# Changing a minibinder against a bacterial peptidyl-prolyl cis-trans isomerase

The target is a bacterial peptidyl-prolyl cis-trans isomerase.

Target sequence: MGRQKNNNKNAGKKRGRGGAGQNRAETEAFLEKNRKKPDVIVTPSGLQYTIKEPGTGKSPDEWSTVEVNQRILLVDGTVIKDTYHGTETDTFTMAEAIDGLKEGLPLMKEGGKFRFVVPPDLAWGKRGAGDKIGPYAALIFDIRLEKVAE

Starting minibinder: NLDEPLTEEEKEIARALSKRVDELFERVFGIDIEGEFDEELREAVLEAVEELFEDLDPEEIEIVLRMLNKSFKRRPGGEEVMAEIEELARRYQ

A model of the two together, with the target as the first chain:
Amino acid sequence: MGRQKNNNKNAGKKRGRGGAGQNRAETEAFLEKNRKKPDVIVTPSGLQYTIKEPGTGKSPDEWSTVEVNQRILLVDGTVIKDTYHGTETDTFTMAEAIDGLKEGLPLMKEGGKFRFVVPPDLAWGKRGAGDKIGPYAALIFDIRLEKVAE
Amino acid sequence: NLDEPLTEEEKEIARALSKRVDELFERVFGIDIEGEFDEELREAVLEAVEELFEDLDPEEIEIVLRMLNKSFKRRPGGEEVMAEIEELARRYQ
């Protein structure tokens, strides 16, 4: 079980060496640099994405279950999950998706391949999640949408 | 049957409840991205669900049950937790 209590309350601190302030500074720098790339689209929420392949099939809606291949990374390149090198896809309901994917996946169609850069406010925020996702972490999702079901 | 999809009318009700349900999912799952239902998570879920049911009529409860089932049944321990949630729901019907 990856449950943990996260008491990091260092919002507003910039940098440091390996702490919440450093994570926040790295996140802000990454997000600022990424949004300047010509193929990156930034939505009003701050979600950033790039269309690698547009897809042709159905798009998910808020009631869908999706099956994806995905690689999830931190901005420093740490791989949190990678189904492409495993034997199984990931399947989840839209209701249980983080806010960034609740917004982003409906932009895709089956067969599509997007890269999402999800700011912490659309993911796990200042608390982080478990042992793998620290405070103020942006997440990078390389997603291929394999199947959409209701 | 908890596996039946929501009708269009039921989806309107579900949408009106969506903020409450999103808060429940965040409370339960927002910290534990790989977790199975251990005793602590189970208790947190049951407490959150009971608080939610207190304000809902029977039709709303049935819709919430189907929303929760769709998410929970695939997690390890989720079928057992859903059975407990169904038992709890009977007390509000």

Every structure and outcome here is computed, and none has been measured.

1. The first variant changes D22→S in the binder's first helix. The starting design has no reliable placement on the target, so D22 has no contacts to describe. The calculation favors the variant, which becomes the running best. S22 hydrogen-bonds to target K102. A small, neutral hydroxyl may fit here more easily than a carboxylate, though without a starting pose the comparison is uncertain.

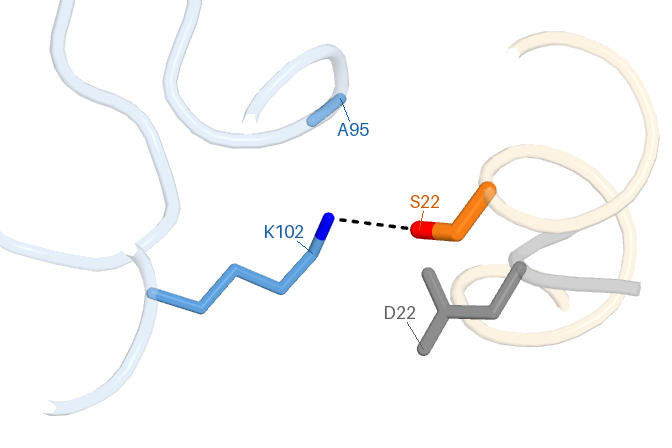
D22→S with target A95 and K102, showing the old side chain in gray, the new one in orange and target residues in blue. Each close-up shows one of several predicted models, with close polar atoms joined by dashes; the text follows the consensus of the predictions, so the two can differ.

2. E34→G changes a binder loop residue that lies against target D90, acid beside acid. This variant is superior by the score and is carried forward. G34 makes no lasting contact, the binder shifts, and its E26 now rests on target W124. Relief of charge repulsion is the likely reason, and glycine's flexibility may also help the loop settle.

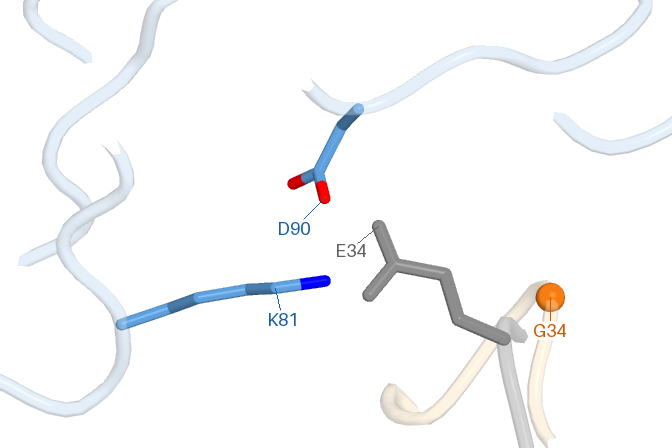
E34→G with target K81 and D90.

3. R15→E and E26→A in the first helix come together with K70→R in the third. R15 forms a salt bridge with target E62 and lies against target W63, while E26 touches target W124. K70 hydrogen-bonds to the backbone of target W63 and leans on target T93. The combination is strongly disfavored, and the running best stands. In a shifted pose, E15 faces target E62, A26 still touches target W124, and R70 keeps the backbone bond but trades target T93 for a hydrogen bond to target T65. Turning a salt bridge into a repulsion is a plausible cost, but no change is isolated.

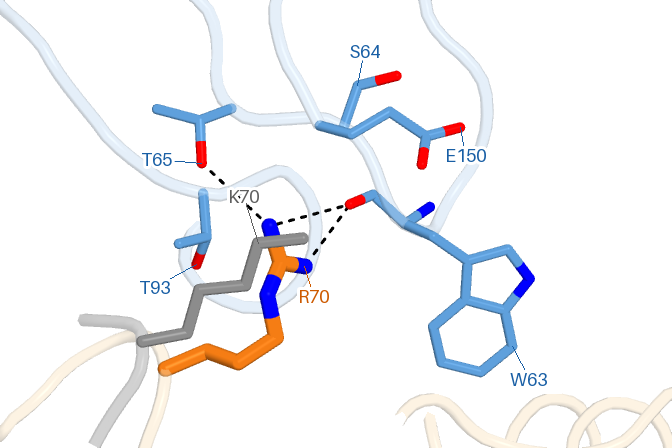
K70→R with target W63, S64, T65, T93 and E150.

4. This variant combines R15→E with G30→K and I33→L in the binder's loop. R15 pairs with target E62, G30 grazes target W124, and I33 only brushes target K81, F92 and E96. By the score the result is inferior, so it is dropped. K30 lies against target W124 and A129, and L33 against target F92, but binder E26 leaves the tryptophan and E15 again sits near target E62. The charge reversal may outweigh the new packing, although either loop change could share the blame.

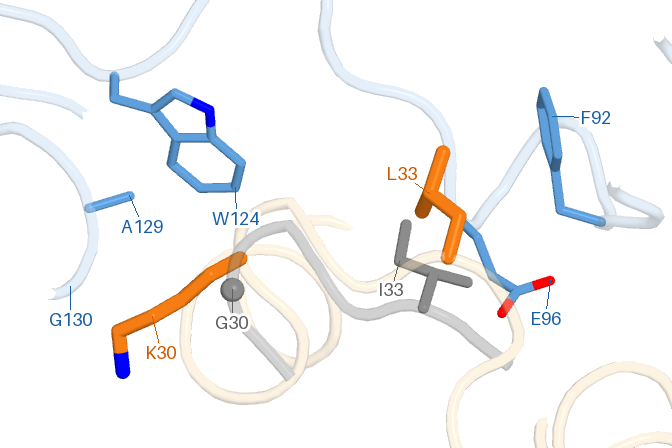
I33→L and G30→K with target F92, E96, W124, A129 and G130.

5. R74→L changes a residue of the binder's third helix that rests on target T91. The calculation favors it, making this the running best. L74 touches both T91 and F92 on a target strand. Binder K70 gains a hydrogen bond to the backbone of target E150, while binder S71 loses its packing on target E96. A compact hydrophobic side chain probably suits the threonine and phenylalanine better than a long, charged one.

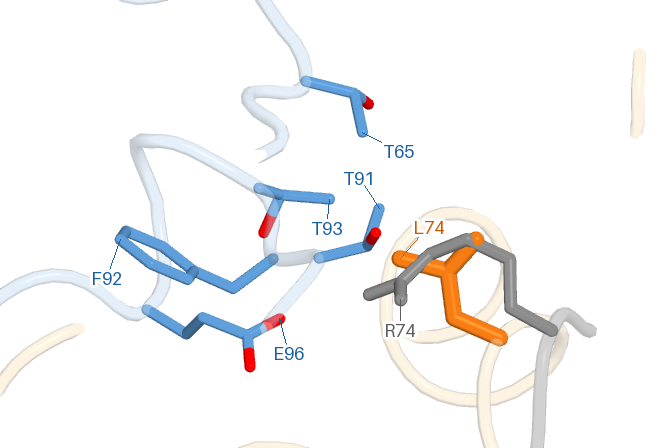
R74→L with target T65, T91, F92, T93 and E96.

6. Next comes R27→D in the binder's first helix, where the arginine has no persistent contact with the target. The variant proves superior by the score and is kept. D27 forms a salt bridge with target R127, although binder F25 slips off target A95. The likely gain is electrostatic, since an acid now sits beside the target's arginine. A position that touches nothing can still be within reach of a useful partner.

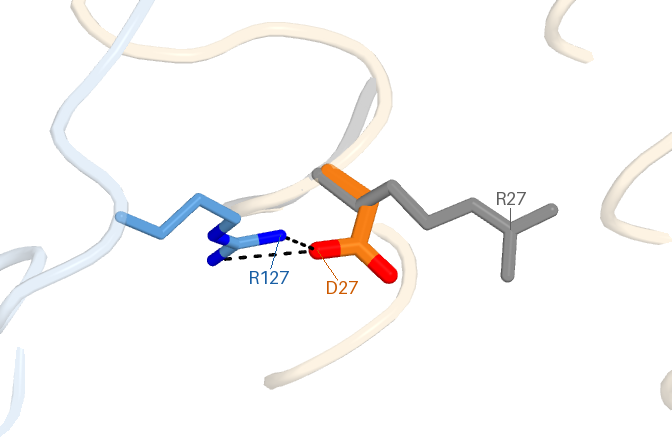
R27→D with target R127.

7. S18→D and E26→Q in the first helix are joined by I33→Q in the loop. S18 has no regular partner, and E26 sits near the like charge of target D99. I33 lies on target D90 and F92, with its backbone hydrogen-bonded to target K81. The score is essentially unchanged, and the running best stays. D18 forms a salt bridge with target K102. Q26 rests on target I98 and W124, bonding to the latter through its own backbone. Q33 gives up the isoleucine's contacts for a hydrogen bond to the backbone of target E96. Better charge matching and lost hydrophobic packing may be cancelling out.

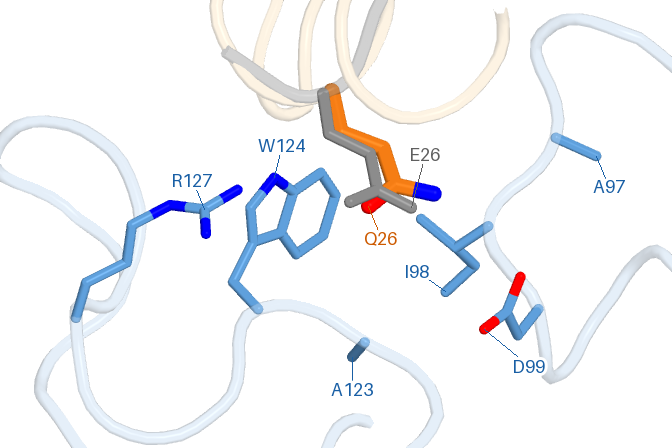
E26→Q with target A97, I98, D99, A123, W124 and R127.

8. K70→N changes the binder lysine that hydrogen-bonds to the backbone of target W63 and lies along target T93. The calculation disfavors this by a wide margin, and it is discarded. The binder no longer has a dependable pose. Asparagine can donate hydrogen bonds, but it is probably too short to reach the same backbone, and it lacks lysine's charge and long aliphatic stem.

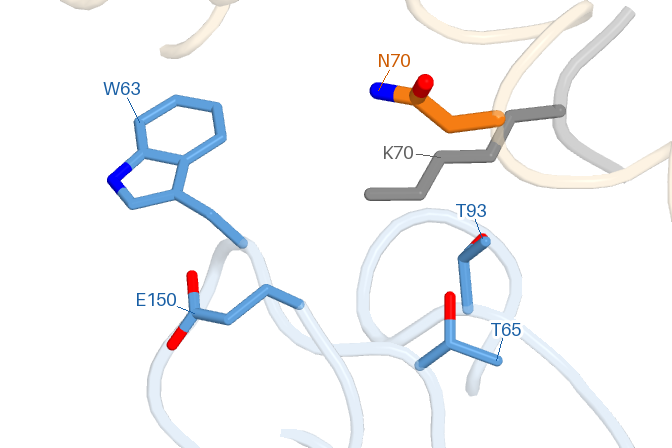
K70→N with target W63, T65, T93 and E150.

9. I33→Q is now made alone, at the binder loop position that covers target D90 and F92 and bonds through its backbone to target K81. It is inferior by the score, so isoleucine stays. Q33 merely skims target K81, E96 and A97. Binder F25 and I31 pick up packing on target A95 and I72, respectively, apparently without making up the loss. A polar amide seems a poor substitute for hydrocarbon beside the target's phenylalanine.

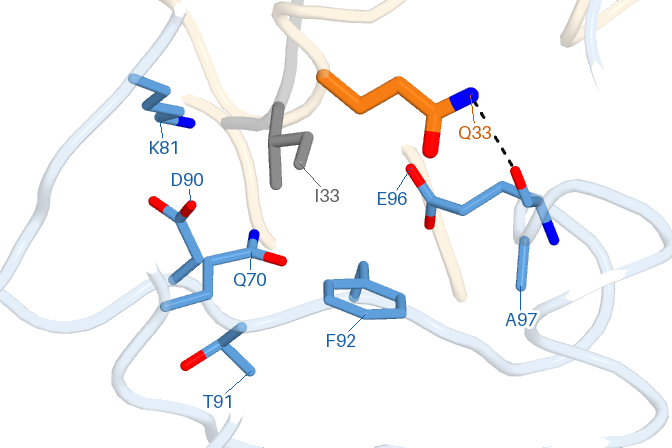
I33→Q with target Q70, K81, D90, T91, F92, E96 and A97.

10. Here S18→D and E26→Q are combined with E36→A in the binder's loop. Neither S18 nor E36 holds a contact, and E26 lies near target D99. The calculation favors this set, and all three changes enter the running best. D18 pairs with target K102, Q26 lightly touches the target around D99 and W124, and A36 stays clear. Binder F25 returns to target A95. Adding a salt bridge and removing a repulsion could explain the gain, which fits the idea that I33→Q held back variant 7. The individual contributions remain unknown.

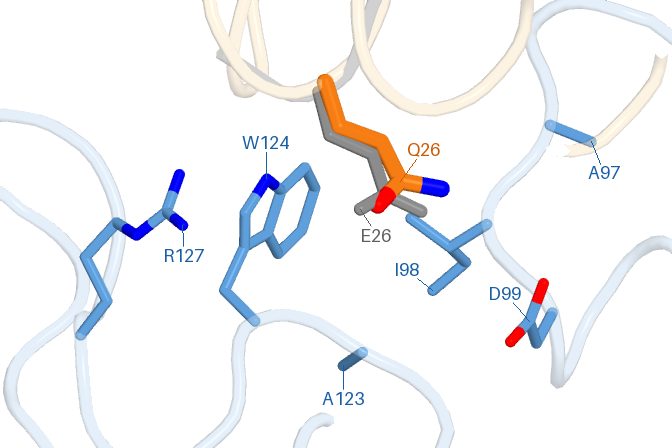
E26→Q with target A97, I98, D99, A123, W124 and R127.

11. M67→R changes a residue in the binder's third helix that has no stable target contact. The calculation shows no real preference, and methionine is retained. R67 lies against target W63, but binder D18 loses its salt bridge with target K102, and binder S22 its hydrogen bond to the backbone of target A95. The new contact may simply be offset by those losses.

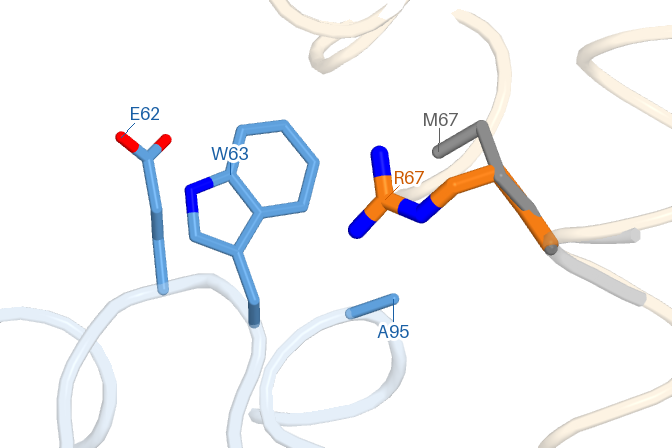
M67→R with target E62, W63 and A95.

12. Q93→M changes the binder's last residue, which has no sustained contact with the target. The variant comes out about level with the running best and is not adopted. M93 finds no partner either, so the chemistry of this end of the chain probably matters little to the interface.

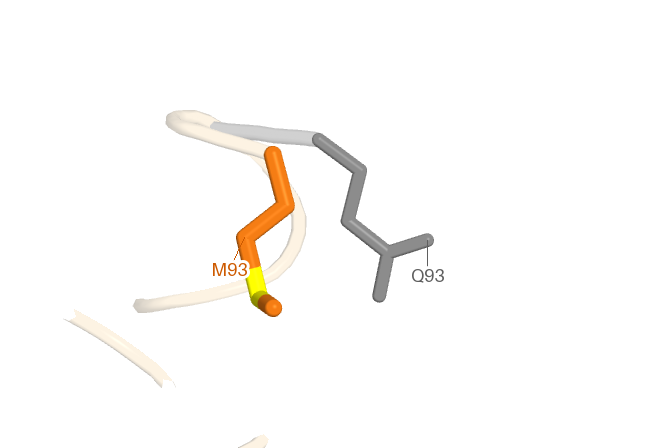
Q93→M, with no target residue close enough to draw.

13. K11→E reverses a charge in the binder's first helix, where the lysine lies against target W63. The change is disfavored and left behind. E11 still touches the tryptophan, so the contacts alone do not explain the result. A cation may be better suited to the aromatic ring and to the neighboring acid, target E62.

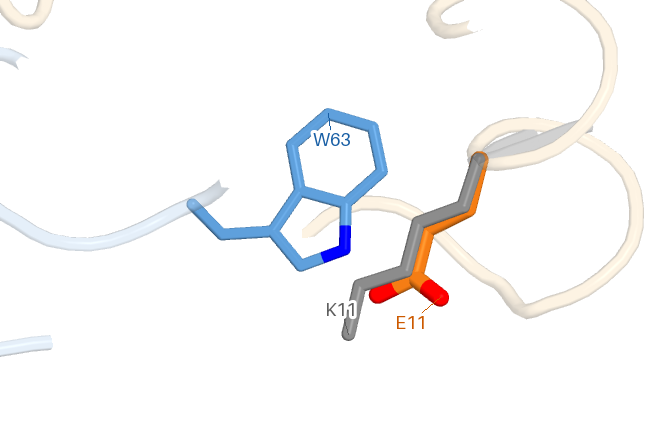
K11→E with target W63.

14. K70→L returns to the binder lysine that rests on target T93 and bonds to the backbone of target W63. The score places this variant as inferior, and lysine remains. The binder adopts a different pose, in which L70 has no lasting contact. Leucine's side chain cannot donate a hydrogen bond. Together with the asparagine result, this suggests that the position needs both reach and a donor at the tip.

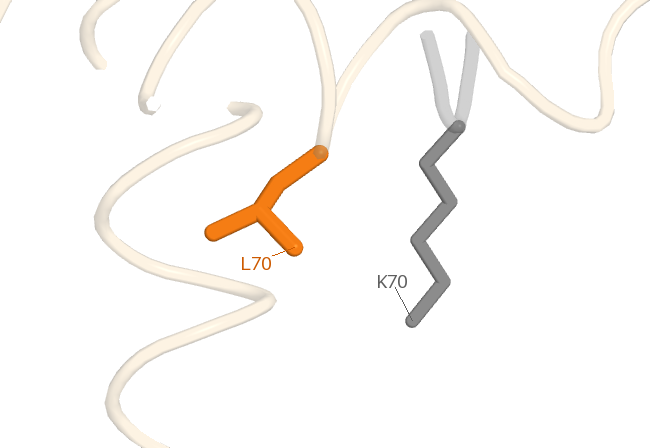
K70→L, with the old binder laid onto the new pose and no target residue close enough to draw.

15. I33→Q, M67→R and Q93→M are made together. Binder I33 covers target D90 and F92, while binder M67 and Q93 have no steady partners. The variant is far inferior by the score and is set aside. Q33 moves to target E96 and bonds to its backbone, R67 touches target W63, and M93 stays free. Binder K70 adds a bond to the backbone of target E150, and binder R75 a salt bridge with target E96. Lost packing at position 33 is the likeliest cost, since only that change is disfavored alone, but the contacts do not explain the size of the drop.

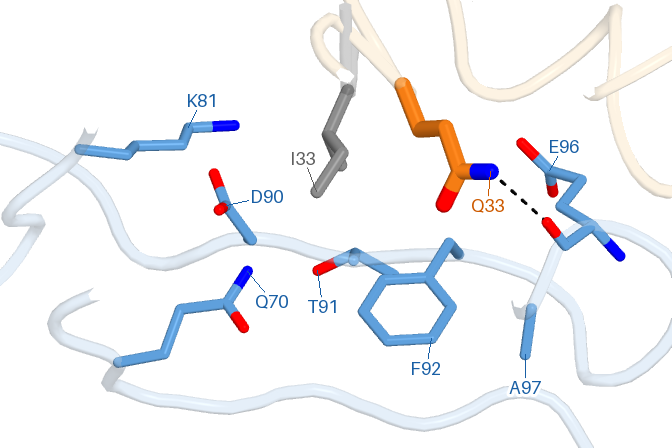
I33→Q with target Q70, K81, D90, T91, F92, E96 and A97.

16. This variant combines S22→T, I31→A and K70→R. Binder S22 hydrogen-bonds to target K102 and the backbone of target A95, and I31 in the loop lies against target W124 and I133. Binder K70 engages target W63 and T93. The calculation heavily disfavors the combination, leaving the running best in place. T22 keeps the serine's bonds, but A31 hardly reaches the isoleucine's partners. R70 again trades target T93 for T65, and binder L6 loses target W63. Both the smaller residue at 31 and the bulkier one at 70 are plausible causes, and neither is tested alone.

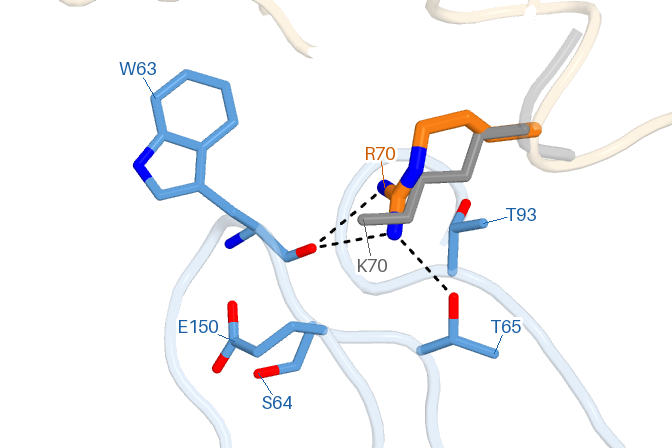
K70→R with target W63, S64, T65, T93 and E150.

The best design overall is variant 10, which carries S18→D, D22→S, E26→Q, R27→D, E34→G, E36→A and R74→L. It is far superior to the start by the score, and its interface is predicted with confidence.

Final sequence: NLDEPLTEEEKEIARALDKRVSELFQDVFGIDIGGAFDEELREAVLEAVEELFEDLDPEEIEIVLRMLNKSFKLRPGGEEVMAEIEELARRYQ

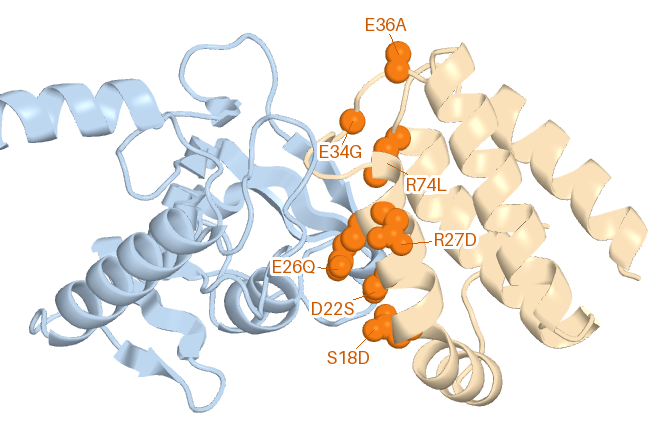
The final complex, with the target in pale blue, the binder in pale orange and the side chains that differ from the start as orange spheres.

Against this target, the predictions favor a binder that surrounds target W63. Binder L6, K11, A14 and R15 lie against it, R15 also pairs with target E62, and K70 bonds to the tryptophan's backbone while resting on target T93. Lysine is preferred at 70, where asparagine and leucine are each disfavored and arginine appears only in strongly disfavored combinations. Acids at 11 and 15 are best avoided, though the evidence for 15 also comes from combinations.

The predictions also favor hydrophobic side chains at binder positions 33 and 74, against target F92. In the final model, I31 covers target W124 and I133, and F25 lies on target A95 and E96. Small hydroxyls supply hydrogen bonds, from S22 to target A95 and K102 and from S71 to target E96.

Elsewhere, the calculation favors matching local charge: an acid at binder position 27 for target R127 and, less certainly, at 18 for target K102. It favors removing the acid at 34, beside target D90, and probably the one at 26, near target D99. Extra contacts alone do not earn a better prediction, especially when they replace hydrophobic packing or come with like charges side by side.